The target was a DUF3764 domain-containing protein from Rhodobacterales.

Target sequence: MPKLIVTHDVDDVAHWLASPKRAEVFEGIATDLQTYVLPGDERRVALSMEVADMDAMEAMLKSEAGAEAMKYDGVHPDTIVIYFAG

Starting minibinder: SRRDRPVRATVTLYDREGRPVAVASGLVTAASPREFARAELPDGRRVAVAFETEALNPDDEDPILRITATVFEFVPQ

All structures and binding effects here are computed, reflecting how a prediction model judged the interface rather than any measurement.

## Variant 1: F72M + E73F

Binder F72 lay against target T7, Y36 to L38 and R44 to A46. Its neighbour E73 paired backbones with target V37 and touched P39. The variant underperformed the starting design in silico. M72 reached only target I5, Y36 and L38, whereas F73 kept the glutamate's contacts. The likelier cause was therefore methionine covering this broad patch less well than a flat ring.

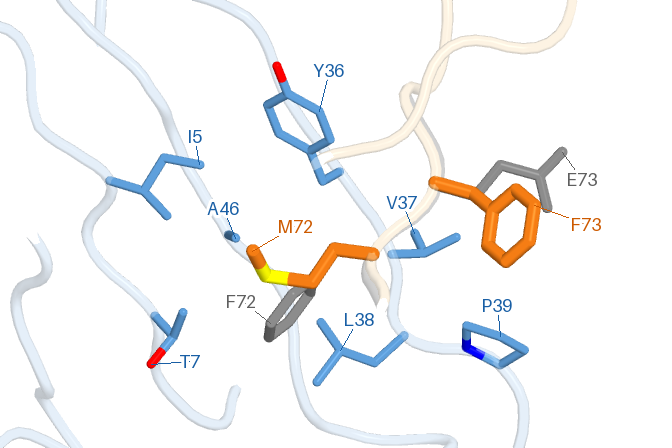
F72M + E73F, with old side chains gray, new ones orange and target residues, including Y36, L38 and P39, blue. Each close-up shows one of several predicted models, with close polar atoms joined by dashes; the text goes by what most predictions agree on, which may be fewer bonds.

## Variant 2: R34Y + A50Y

Both binder residues touched target Y83, and R34 also met V81 and paired backbones with F84. Predicted binding was far weaker. No reliable pose emerged, so crowding of target Y83 by two rigid rings is only a guess.

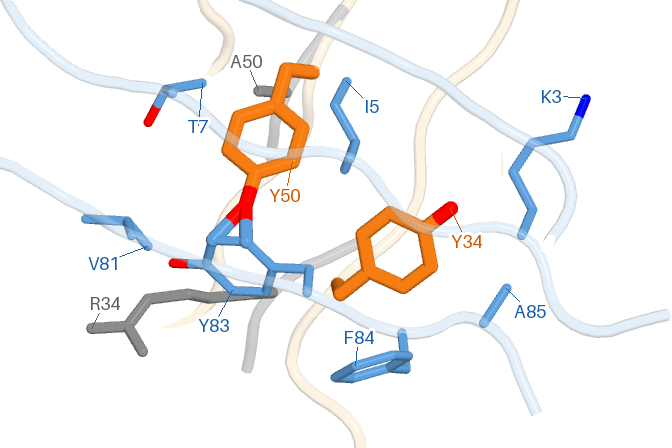
R34Y + A50Y with target V81, Y83 and F84.

## Variant 3: A48E + E73D

Binder A48 rested on target Y36, while E73 made its backbone hydrogen bond to target V37. This variant was far inferior by the score, and the model could not place it with confidence. Burying a carboxylate against the tyrosine may have been costly, as may aspartate's poor fit to a strand.

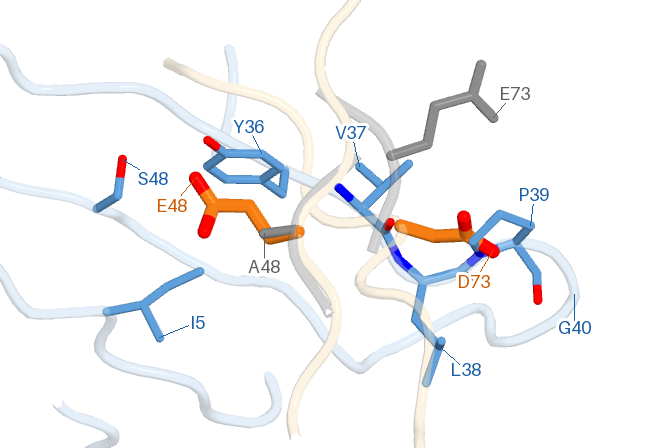
A48E + E73D laid onto the earlier design's pose, with target Y36, V37 and P39.

## Variant 4: F36W + F51L

Binder F36 sat among target K3 to I5 and Y83 to A85, pairing backbones with F84. Binder F51 only grazed target Y83. The modelled interaction got weaker. L51 stayed peripheral, but W36 lost target K3 and the backbone bond, and binder R38 lost its hydrogen bonds to target Y36 and S48. The larger indole probably pushed the paired strands apart.

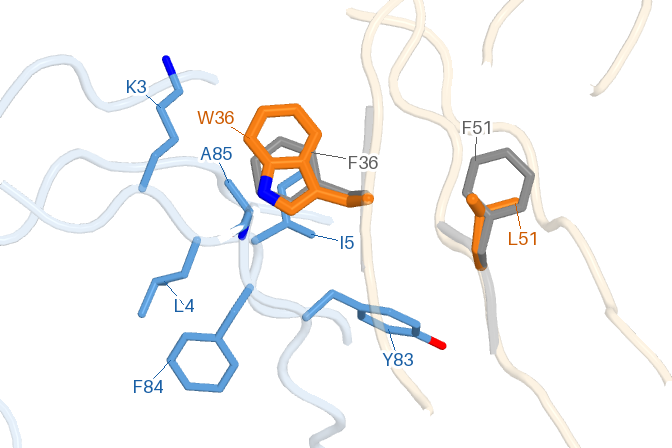
F36W + F51L with target K3, I5, Y83 and F84.

## Variant 5: R46H + Q77N

Binder R46 brushed target Q34, and the terminal Q77 hydrogen-bonded to target T35. Predicted binding hardly moved, so the starting design remained the incumbent. H46 leaned on target Y36 and hydrogen-bonded to it, while the shorter N77 found no lasting partner. Gain and loss may have cancelled, or both were minor.

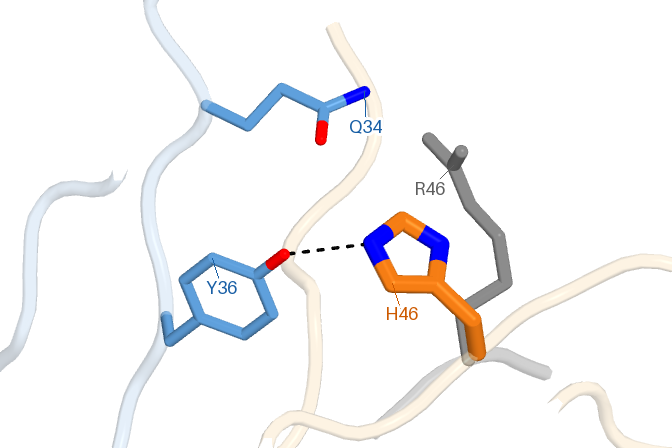
R46H with target Q34 and Y36.

## Variant 6: E35M + F72Y

Binder E35 hydrogen-bonded to the backbone of target G86, and F72 covered the patch around target L38. The pair outperformed the incumbent in silico and was carried forward. Y72 kept most of the ring's packing and added a hydrogen bond to target R44. M35 lay against target G86, which gained a backbone bond with binder F36. Either the added hydroxyl or the extended strand pairing could have helped.

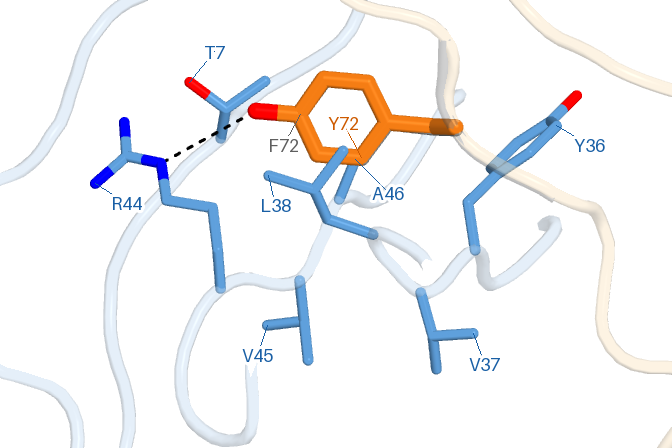
F72Y with target T7, L38 and R44.

## Variant 7: T10E + F74Y

Binder T10, in the first strand, had no stable target contact, while F74 lay on target Q34 and Y36. The variant scored level with the incumbent and was not kept. E10 stayed off the interface and Y74 had the same partners, suggesting that its hydroxyl added little.

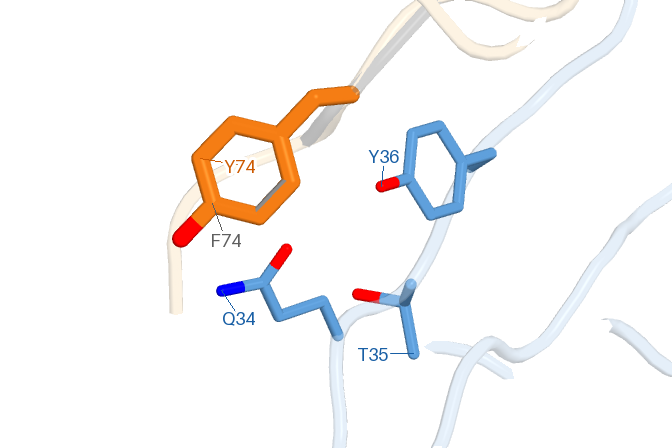
F74Y with target Q34, T35 and Y36.

## Variant 8: F36R + F74P

Binder F36 filled the site around target I5 and Y83, now pairing backbones with both F84 and G86. Binder F74 still covered target Q34 and Y36. The result was expected to be a far weaker binder. R36 lost target L4 and the G86 bond, P74 scarcely reached the target, and binder R38 and Y72 lost hydrogen bonds. Arginine probably suited the largely apolar site poorly, and proline, lacking a backbone NH, may have distorted its strand.

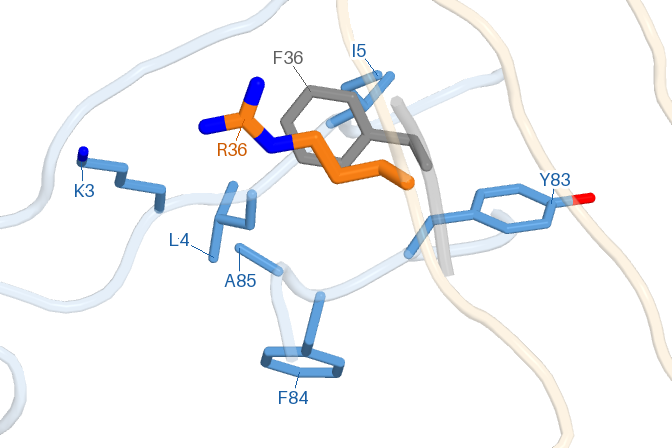
F36R with target L4, I5, Y83 and F84.

## Variant 9: T10E + V11Q

Neither of these first-strand binder residues engaged the target consistently. The variant was superior by the score and became the incumbent. Both new side chains stayed off the interface, while binder R38 lost its bond to target Y36 and approached the similarly charged K3. These contacts do not explain the gain. T10E had brought no benefit alongside F74Y, which points tentatively to V11Q or the combination.

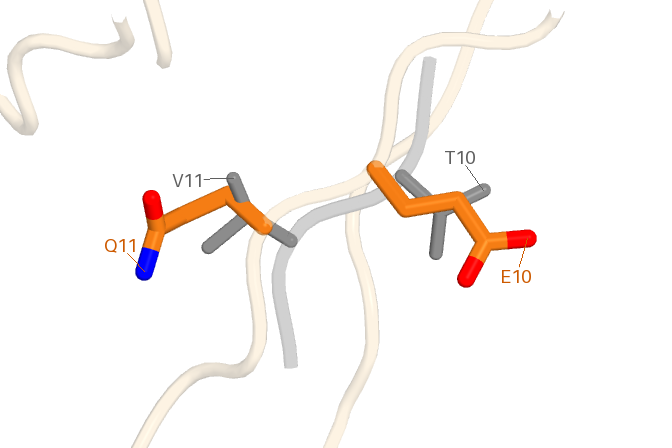
T10E + V11Q, with no target residue near enough to draw.

## Variant 10: V47L + Y72F

Binder V47 skimmed target Y36, and Y72 held its broad patch and its bond to target R44. The modelled interaction was essentially unchanged, and the incumbent stayed. L47 remained marginal, and F72 packed similarly without the hydrogen bond. The ring thus seemed more important than the hydroxyl, hinting that E35M had contributed in variant 6.

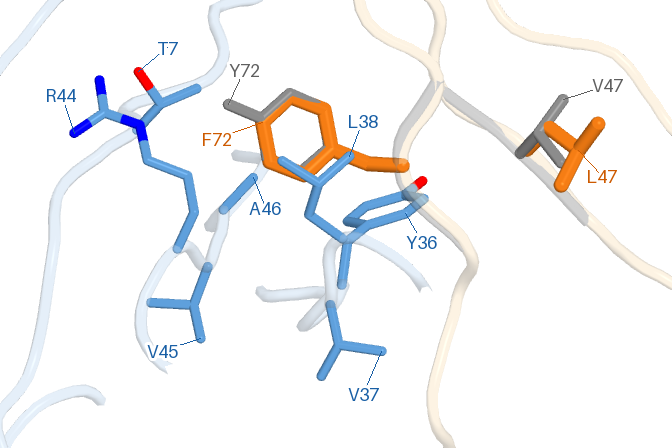
V47L + Y72F with target Y36, L38 and R44.

## Variant 11: G26V + T53L

Binder G26 and T53, in the second and fourth strands, had no persistent target partners. Predicted binding grew stronger, and both swaps were kept. V26 reached target G86 and binder M35 settled against F84, while L53 stayed clear of the target. Binder R34 let go of target V81, and E52 lost its hydrogen bond to target Y83. Better apolar packing near the target's C-terminus, or a firmer strand without glycine, could account for the gain, though neither swap was tested alone.

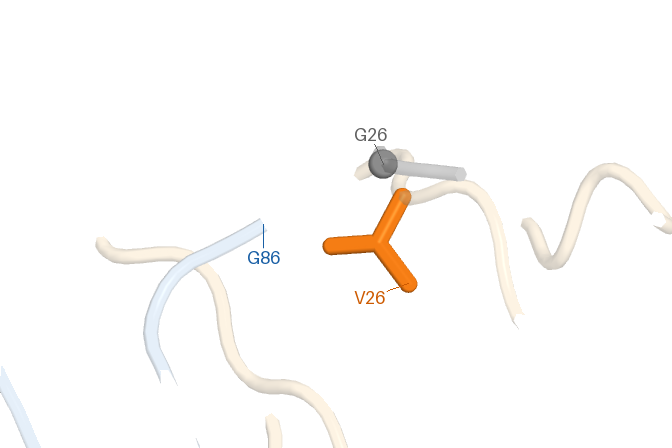
G26V with target G86.

## Variant 12: R38S + F51V

Binder R38 sat near the positive charge of target K3, and F51 was at the fringe of target Y83. In silico this was a tie, leaving the incumbent in place. S38 removed the like-charge pairing but only grazed target Y36, V51 stayed marginal, and binder V26 slipped off target G86. Apparently none of these contacts was decisive.

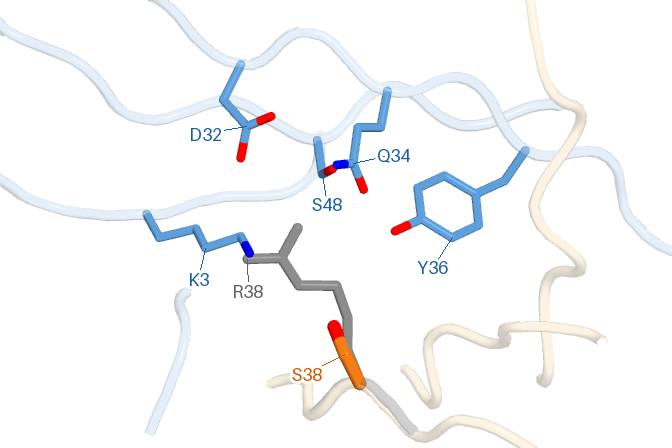
R38S with target K3, Y36 and S48.

## Variant 13: F51I + F74L

Binder F51 lightly touched target Y83, and F74 rested on target Q34 and Y36. The variant was expected to bind about as well as the incumbent and was set aside. Both replacements kept those partners, although a few contacts lapsed elsewhere, including binder V26 with target G86. Position 74 seemed not to need a ring.

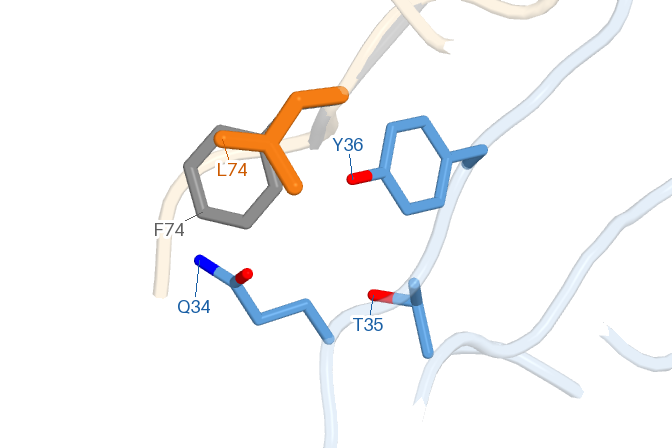
F74L with target Q34, T35 and Y36.

## Variant 14: A50M + T70A

Binder A50 contacted target Y83, and T70 contacted target L38. The score showed no real difference, and neither swap was retained. M50 extended to target I5 and T7, while A70 nearly lost L38. A flexible chain evidently fitted at position 50, with its extra packing perhaps offset by the loss at 70.

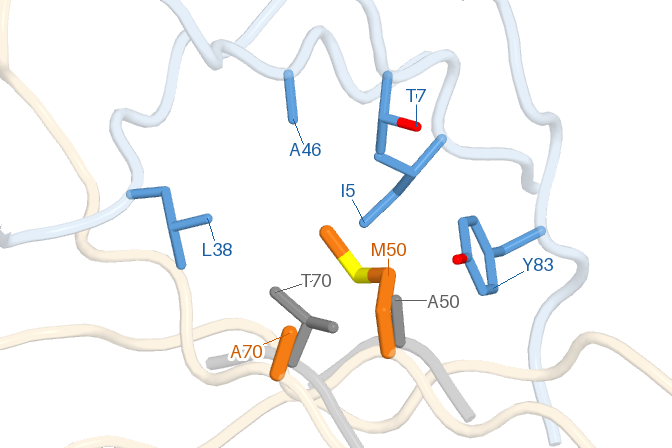
A50M + T70A with target I5, T7, L38 and Y83.

## Variant 15: R38K + F74R

Binder R38 was still close to target K3, with F74 over target Q34 and Y36. Predicted binding held steady, so the incumbent stood. K38 hydrogen-bonded to target Q34 and S48, but binder R46 and Q77 lost their bonds, possibly an even trade. R74 kept the ring's partners, presumably through its aliphatic stem or flat guanidinium.

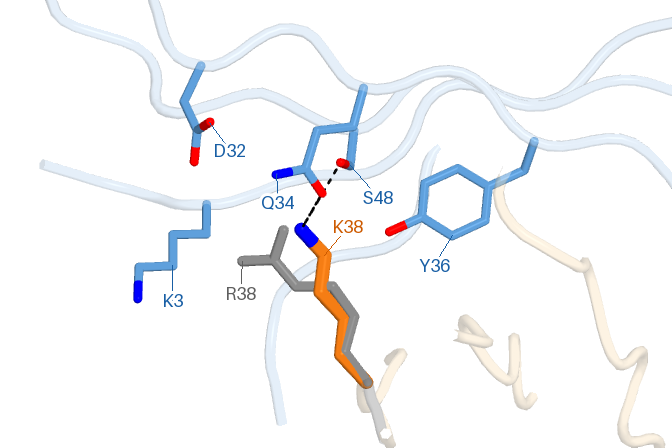
R38K with target K3, Q34 and S48.

## Variant 16: R46H + F74R

In the incumbent, binder R46 hydrogen-bonded to target Q34, and F74 lay across that glutamine and target Y36. The variant performed comparably in silico and was not adopted. R74 again preserved the packing, H46 only brushed target Y36, and binder V75 and Q77 lost hydrogen bonds to target T35. These polar contacts appeared to count for little.

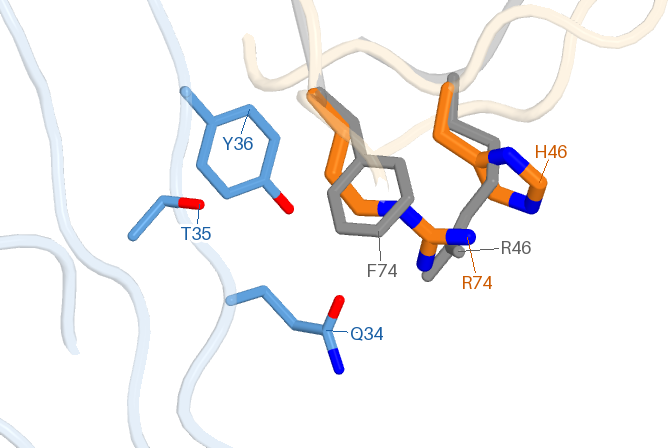
R46H + F74R with target Q34, T35 and Y36.

## The resulting design

The best design was variant 11, carrying T10E + V11Q + G26V + E35M + T53L + F72Y. Its interface was confidently modelled, and its predicted binding was far stronger than the starting design's.

Final sequence: SRRDRPVRAEQTLYDREGRPVAVASVLVTAASPRMFARAELPDGRRVAVAFELEALNPDDEDPILRITATVYEFVPQ

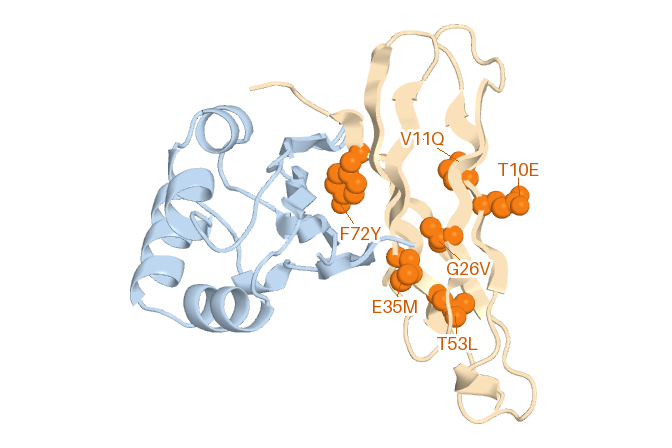
The final complex, with the target pale blue, the binder pale orange and side chains that differ from the start as orange spheres.

## What the predictions favored

The predictions favored a binder that paired backbones with two stretches of the target: binder positions 34 and 36 with target F84 and G86, and positions 73 and 75 with target V37 and T35. Two aromatic side chains supplied the broadest packing, phenylalanine at binder 36 against target I5 and Y83, and phenylalanine or tyrosine at 72 against target Y36, L38 and A46. Apolar residues at binder 26 and 35, near the target's C-terminus, accompanied gains, as did swaps away from the interface.

Binder 74 accepted aromatic, aliphatic or long basic side chains, and positions 38, 46 and 51 were also forgiving. Although every swap came paired with another, the predictions argued against tryptophan or arginine at binder 36, methionine at 72, proline at 74, and the combinations R34Y + A50Y and A48E + E73D.